Biochemist: The target is a bacterial KTSC domain-containing protein.

Target sequence: MTIEWINVRSSAIRKIGYDSSSSRMYIDFEDSDPYYTYCGVPQDVFSAFVTAQSVGSHYHQYIKDRYDC

Starting nanobody sequence: QVQLQESGGGLVQAGGSLKLSCTASGLLSSIMAMGWFRQIARKKREFVASIPSVGSTTNYLDSVKGRFIISRDDAKNTLYLQMNSLKPEDTAVYYCAAWVLVRVYGSYDLELYWGQGTQVTVSS

Predicted complex (target, then binder):
């Protein structure tokens, strides 16, 4: 298991990790210590997320409640 | 270690079309996404469109949706912006951008790399 963590600029999210071999994504929220795990995340969804103009807004609009394991 | 070279800017009448190109070179495997920004005189650069290196999920500035189409040719390492139905307010310097992974201890930072810009002028 090799999670590649990307530091992001967001008031809500510290970093986002991805494991392409399992299509799992991990989000480390500013207000929570354990990171959250998301399943079935295509790589292009992950890439669009980390490159979004607002990572926090992108999370709520496209990620939240869509990739729960 | 990523270089971006834009082309395709110029003068065009309102309602016209232009297609911008951007060729990437250097450490291409570190690019997560590419896109276009523009700088209207005396304003901050604004996001126009992006496309990830893997997949086809595109993002657009609301004011250009339906008029601008971002695409890429992976064989040529070239990013395109097809600009249709151009308006005088689209006049700007257009910059190619790449979101580049930079390794830091234990993680990556995501940095924006820029081309030198290409002028697009839309006359009425």
């Amino acid at each position: 298991m090799t999670i590649e963590w990307i530091n992001v600029r967001s008031s809500a999210i510290r970093k986002i990790g991805y494991d392409s071999s399992s299509s799992r994504m991990y989000i480390d929220f500013e207000d929570s210590d354990p990171y959250y795990t998301y399943c079935g995340v295509p790589q292009d969804v992950f890439s669009a997320f980390v490159t979004a103009q607002s990572v926090g807004s992108h999370y709520h609009q496209y990620i939240k409640d869509r990739y729960d394991c | 270690q990523v270089q971006l070279q834009e082309s395709g800017g110029g003068l065009v009448q309102a309602g016209g079309s232009l297609k911008l190109s951007c060729t990437a070179s250097g450490l291409l495997s570190s690019i997560m996404a590419m896109g276009w920004f523009r700088q209207i005189a005396r304003k901050k650069r604004e996001f126009v469109a992006s496309i990830p290196s893997v997949g086809s999920t595109t993002n657009y500035l609301d004011s250009v949706k339906g008029r601008f189409i971002i695409s890429r040719d992976d064989a040529k390492n070239t990013l395109y912006l097809q600009m249709n139905s151009l308006k005088p307010e689209d006049t700007a310097v257009y910059y190619c951008a790449a979101w580049v992974l930079v390794r830091v201890y234990g993680s990556y930072d995501l940095e924006l790399y820029w081309g030198q810009g290409t002028q697009v002028t839309v006359s009425s």

Structural biologist: All structures and outcomes here are computed predictions, with no binding measurements behind them.

Biochemist: What does A33E/G55P/L110V do to the nanobody?

Structural biologist: This variant is predicted to bind far more weakly. In the parent sequence, A33 in CDR1 rests on target T51, G55 in CDR2 grazes target D44, and L110 in CDR3 covers target V50 and T51. The variant has no reliable placement. A charged glutamate or a shorter valine may fit that helix poorly, but their effects cannot be separated.

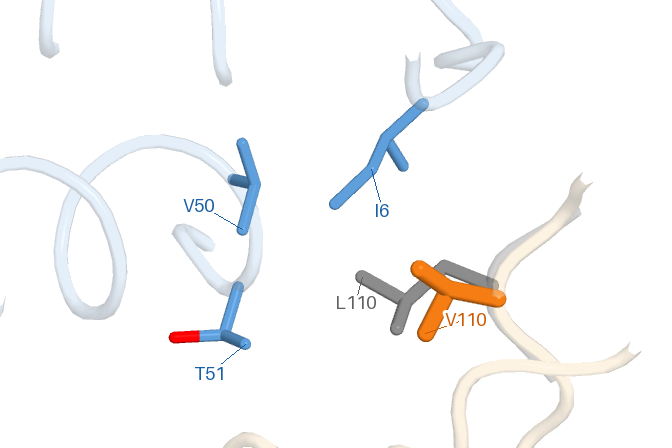
L110V overlaid on the parent pose near target I6, V50 and T51, with the old side chain gray, the new one orange and target residues blue. Throughout, dashed lines are the polar contacts of just the one model drawn; the text follows the consensus of the predictions, so the two can differ.

Biochemist: How about V54E/S107N/Y108S?

Structural biologist: It is predicted to be damaging. Binder V54 normally touches target Q43, while S107 and Y108 lie along a target strand, Y108 pairing backbone to backbone with W5 and N7 and leaning on E4. The new contacts are uncertain. Serine retains the same backbone groups, so the tyrosine ring may help hold that pairing in place.

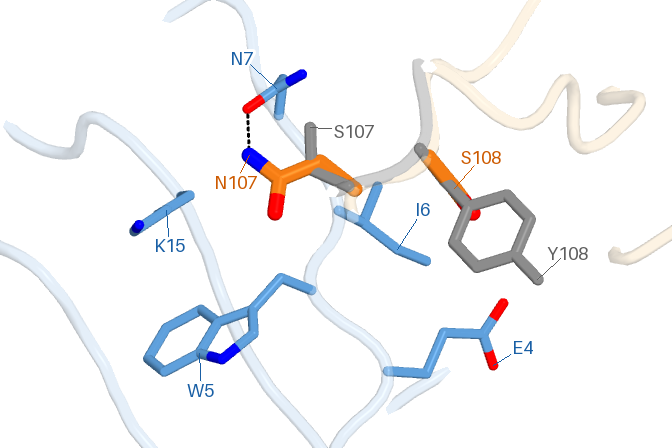
Y108S and S107N beside target E4, W5, I6, N7 and K15.

Biochemist: And G55D/L101P?

Structural biologist: The pair is predicted to be tolerated, without a gain, so the parent sequence stays. Binder D55 sits against target D44 despite their like charges, and proline gives up the contact of L101 with target I6. Binder M32 also loses contacts, but P52 now meets target S47 and A48, and T57 adds a backbone hydrogen bond to D44. These shifts may cancel out.

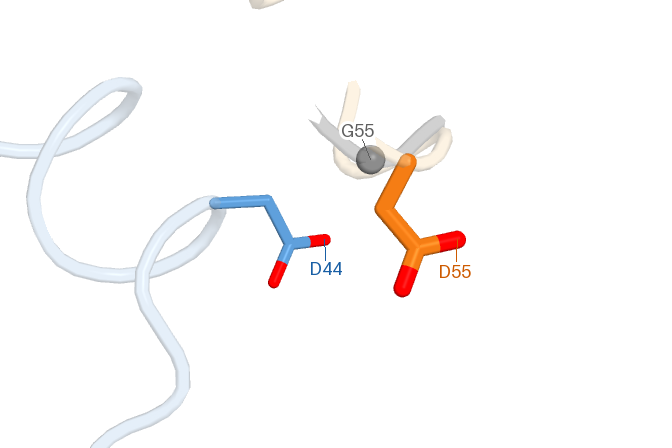
G55D next to target D44.

Biochemist: What happens with S56N/T57S/Y108K?

Structural biologist: Predicted binding is weaker. In the parent sequence, S56 skims target D44, T57 hydrogen-bonds to it, and Y108 lies against the target strand. Lysine might seem a natural partner for target E4, but no dependable pose emerges to support a salt bridge.

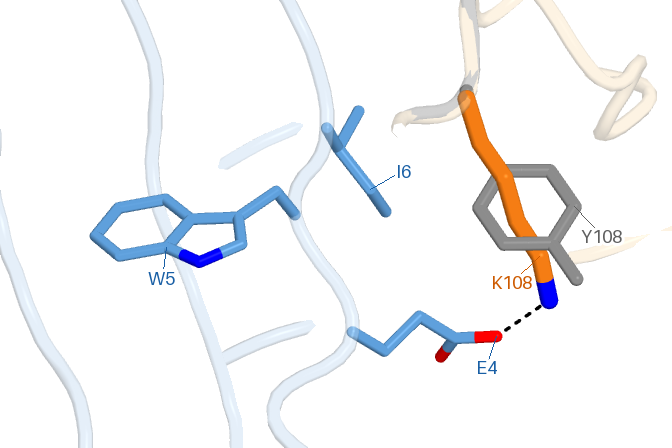
Y108K with target E4, W5 and I6.

Biochemist: What about G55K/D109G/L110I?

Structural biologist: That is predicted to be very damaging. Binder G55 starts beside target D44, D109 hydrogen-bonds to target N7, and L110 sits on the target helix; the replacements cannot be placed with confidence. Glycine could loosen CDR3, and isoleucine, though as hydrophobic as leucine, branches closer to the backbone.

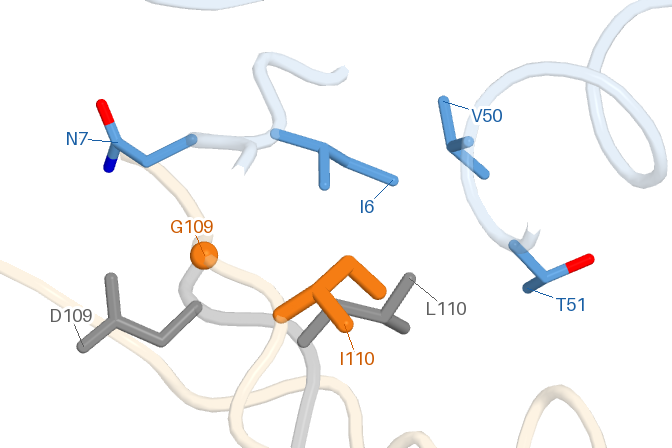
L110I and D109G near target I6, N7, V50 and T51.

Biochemist: How does A33S/L110P fare?

Structural biologist: It is predicted to bind much more weakly. Both original residues touch target T51, with L110 also reaching V50, and the variant finds no convincing pose. Serine adds polarity while proline shortens the side chain and constrains the backbone, so either could disturb this patch.

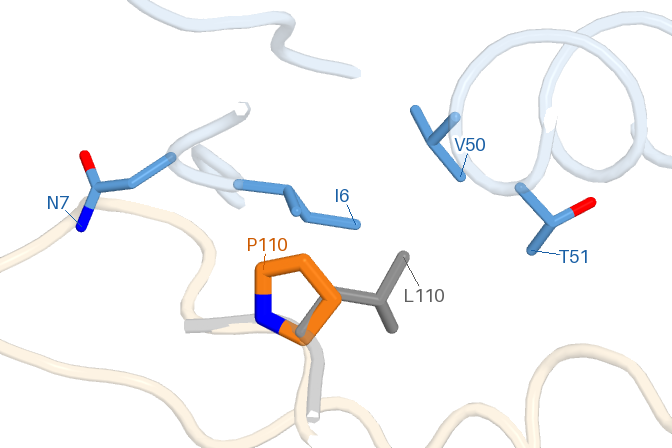
L110P superimposed on the parent pose, with target I6, N7, V50 and T51.

Biochemist: And P52G/T57I/L110F?

Structural biologist: This variant is predicted to be strongly damaging. Binder P52 originally brushes target D44 and S47, T57 bonds to D44, and L110 lies on V50 and T51. Phenylalanine may be too bulky there, although three mutations and an unresolved pose leave the cause open.

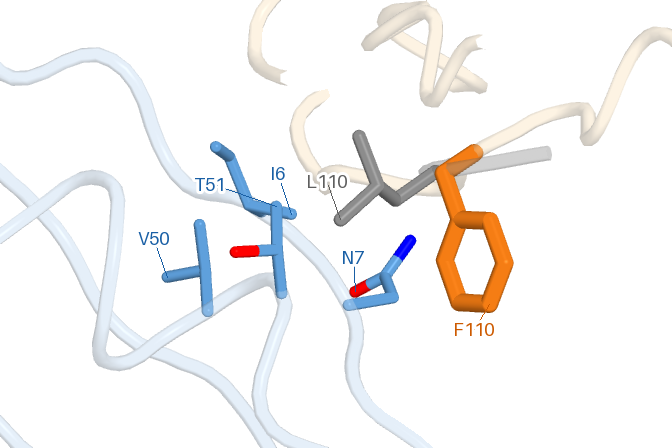
L110F laid over the parent pose, near target I6, N7, V50 and T51.

Biochemist: What comes of S56G/L101N?

Structural biologist: Much weaker binding is predicted. Binder S56 only grazes target D44, whereas L101 contacts target I6, and the variant's placement is uncertain. Losing the leucine contact is an incomplete explanation, since the variant with L101P is tolerated. A polar amide beside I6 or a more flexible CDR2 might matter.

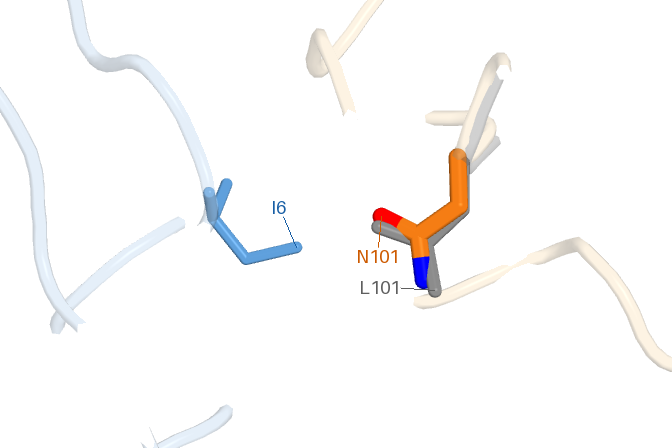
L101N beside target I6.

Biochemist: What does V54G/T57I do?

Structural biologist: It is predicted to bind more tightly and becomes the parent sequence. Glycine gives up the contact of V54 with target Q43, and I57 trades threonine's hydrogen bond to D44 for packing against target D44, V45 and A48. Binder P52 gains target S47 and L110 exchanges T51 for I6, while M32 loses I6 and V50. The nonpolar V45 and A48 plausibly suit isoleucine, although V54G may contribute. T57I also appears in the damaging P52G/T57I/L110F, so its companions matter.

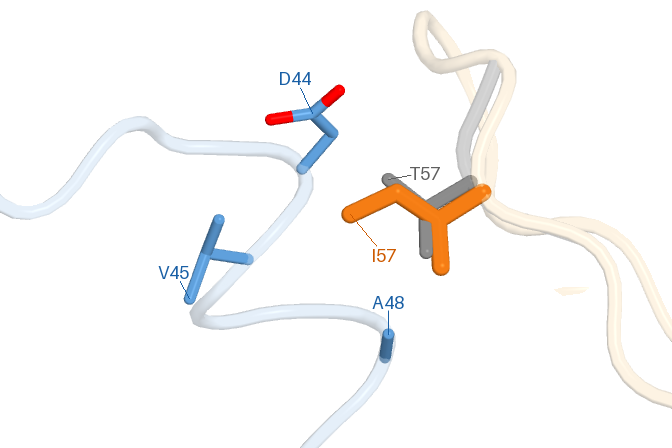
T57I with target D44, V45 and A48.

Biochemist: How about G55K/Y108W?

Structural biologist: The pair is predicted to be damaging. Binder K55 loses glycine's light touch on target D44. W108 keeps the strand pairing, hydrogen-bonds to target E4 and rests on I6, and binder S56 gains a hydrogen bond to D44. These contacts do not explain the decline.

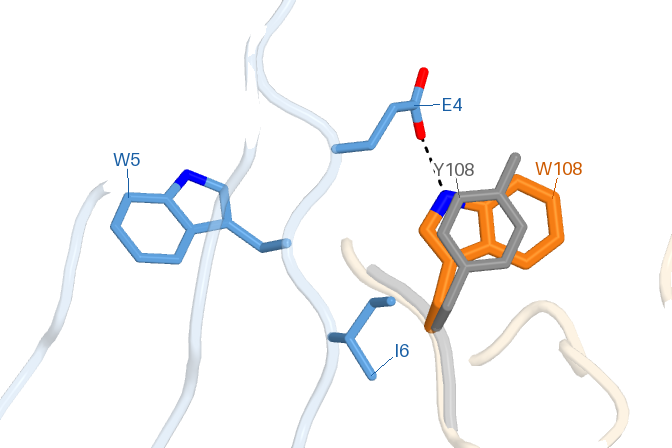
Y108W alongside target E4, W5 and I6.

Biochemist: And G55T/I57H?

Structural biologist: This one is predicted to bind far more weakly. Binder T55 presses on target D44 more than glycine does, but H57 keeps only D44, losing isoleucine's contacts with V45 and A48. That suggests hydrophobic coverage of this helix is valuable, though T55 could share the blame.

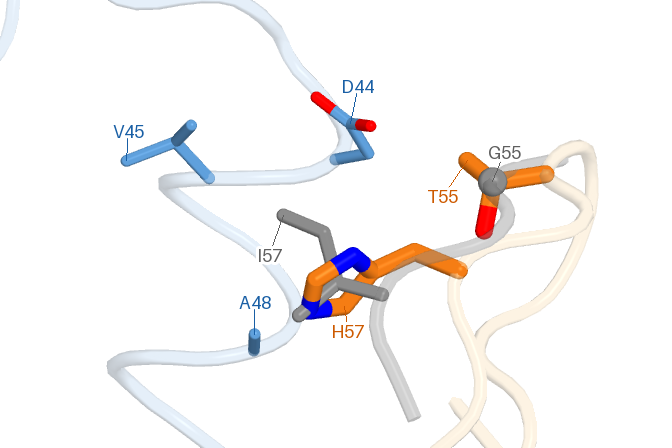
I57H and G55T near target D44, V45 and A48.

Biochemist: What is the effect of M32Y/P52G/S107T?

Structural biologist: It is predicted to be tolerated, about level with the parent sequence, and is not kept. Binder M32 touches target F46 and S47; tyrosine instead reaches I6, V50 and T51 and hydrogen-bonds to S47. Possibly offsetting this, binder G52 loses S47 and A33 loses T51. T107 preserves serine's contacts with target W5 and N7.

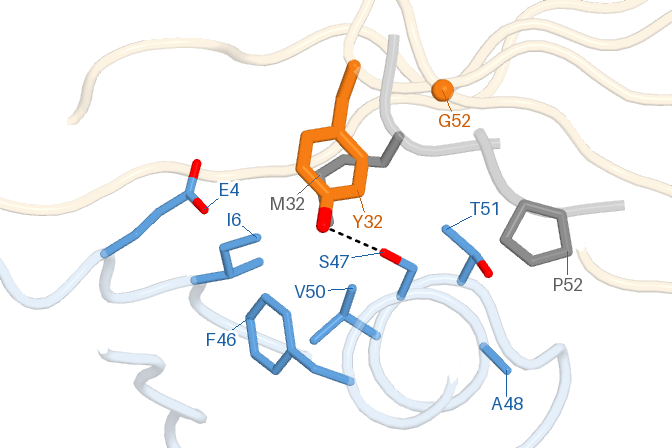
M32Y and P52G among target I6, F46, S47, A48, V50 and T51.

Biochemist: What about P52S/I57P?

Structural biologist: Weaker binding is predicted. Binder S52 has only a glancing contact with target S47, and P57 retains D44 but no longer reaches V45 or A48. Binder M32 regains target I6 and V50 as L110 leaves I6. Reduced packing between CDR2 and the helix is a likely cause.

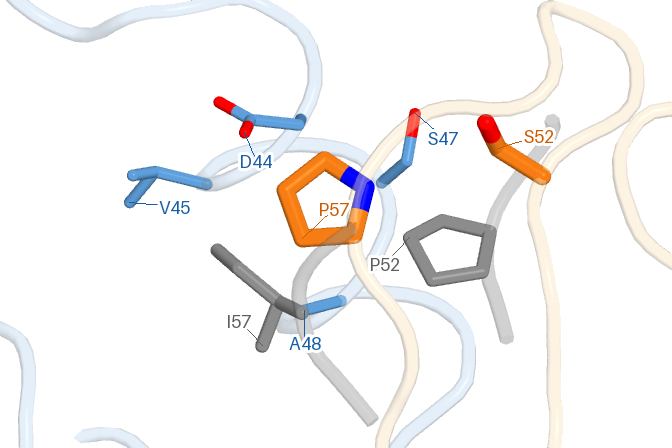
I57P and P52S with target D44, V45, S47 and A48.

Biochemist: How does Y108D/L110D fare?

Structural biologist: It is predicted to be severely damaging. In the parent sequence, Y108 lies on target E4 and L110 on I6 and V50. The variant has no trustworthy pose, but one carboxylate could repel E4, and the other would be costly to bury against hydrophobic side chains.

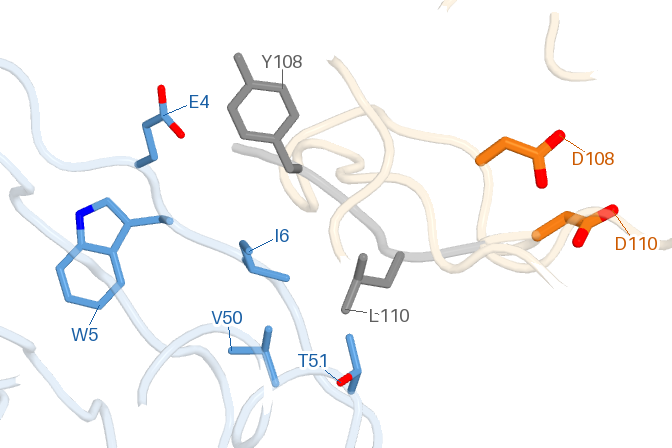
Y108D and L110D overlaid on the parent pose, with target E4, W5, I6, V50 and T51.

Biochemist: And M34L/P52T/S107T?

Structural biologist: This set is predicted to be advantageous, and all three mutations join the parent sequence. Where P52 rests on target S47, threonine contacts D44, S47 and A48 and hydrogen-bonds to D44. Binder G54 and S56 gain backbone hydrogen bonds to D44, and the S56 side chain bonds to it too, while L110 loses target I6. L34 in CDR1, like methionine, makes no lasting target contact, and T107 keeps target W5 and N7. I infer that surrounding the D44 carboxylate with donors helps, but no variant isolates P52T.

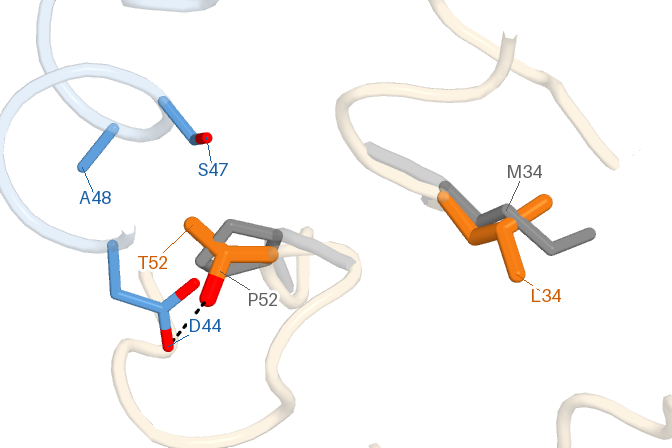
P52T and M34L shown with target D44, S47 and A48.

Biochemist: What does Y105G/D109N do?

Structural biologist: Predicted binding is about unchanged, and the parent sequence stands. Neither residue at binder position 105 engages the target steadily, and N109 preserves aspartate's hydrogen bond to target N7. The negative charge therefore seems dispensable.

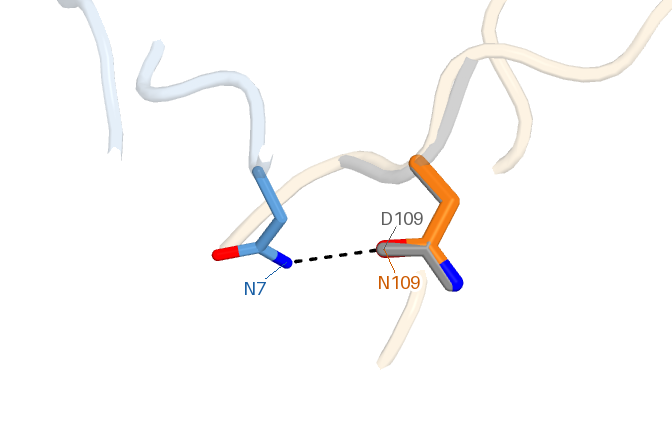
D109N next to target N7.

Biochemist: How about T52Q/Y108H?

Structural biologist: It is predicted to bind much more weakly. The mutations alter both the T52 bond to target D44 and the Y108 ring lying on target E4 and I6, and no clear pose results. Glutamine may be too long for its site, and histidine offers a smaller, more polar ring.

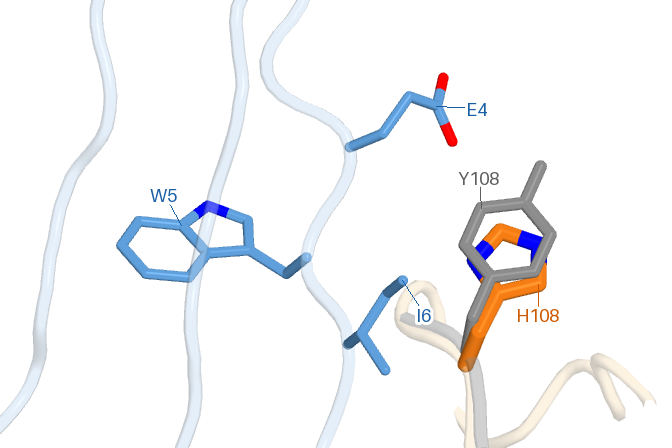
Y108H near target E4, W5 and I6.

Biochemist: And M32E/T52H/T107N?

Structural biologist: That is predicted to be highly damaging. In the parent sequence, M32 meets target F46 and S47, T52 bonds to D44, and T107 contacts W5 and N7. The new contacts cannot be assigned, but a charge beside F46 or a bulky ring at binder position 52 could disrupt the fit.

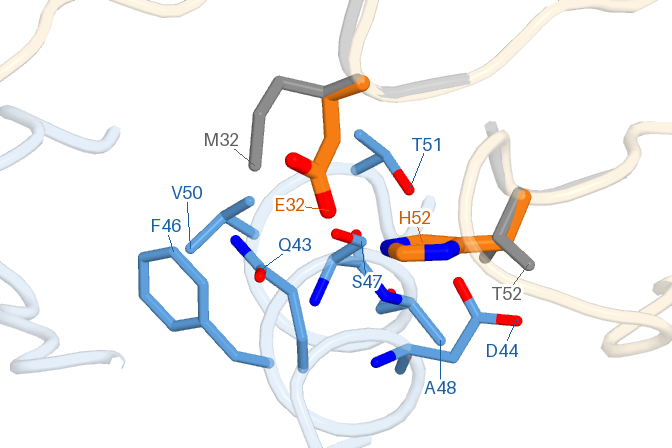
T52H and M32E superimposed on the parent pose, with target residues including D44, F46, S47 and A48.

Biochemist: Which design comes out best overall?

Structural biologist: The one carrying M34L/P52T/V54G/T57I/S107T. It is predicted to bind far more tightly than the starting nanobody, with a confidently modelled interface.

Final sequence: QVQLQESGGGLVQAGGSLKLSCTASGLLSSIMALGWFRQIARKKREFVASITSGGSITNYLDSVKGRFIISRDDAKNTLYLQMNSLKPEDTAVYYCAAWVLVRVYGTYDLELYWGQGTQVTVSS

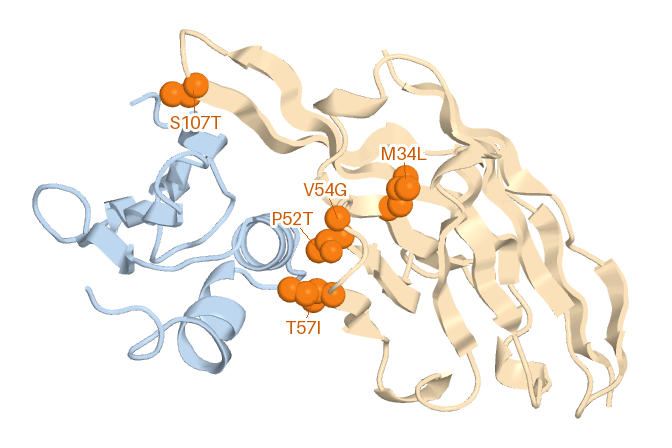
The whole final complex, with the target pale blue, the binder pale orange and side chains that differ from the start as orange spheres.

Biochemist: So what does this target want from a binder?

Structural biologist: The predictions favor gripping both its helix and its strand, though mutations always come in groups, so individual preferences are inferred. On the helix, they favor hydrogen-bond donors around target D44, from binder T52, S56 and the G54 backbone, with hydrophobic I57 over target V45 and A48. Binder M32 covers target F46 and S47, while A33, W99 and L110 gather around target T51, and framework F47 meets target Q53.

Along the strand, they favor tyrosine at binder position 108, pairing its backbone with target W5 and N7. Serine or threonine at 107 and aspartate or asparagine at 109 supply further hydrogen bonds to N7. Binder L101 touches target I6, but that contact appears less essential.

The predictions argue against replacing binder Y108 or L110, since every variant that does so fares worse, even with similar side chains. They also disfavor histidine or proline at 57, long or bulky residues at 52, and acidic residues at the packing positions 32, 33 and 110.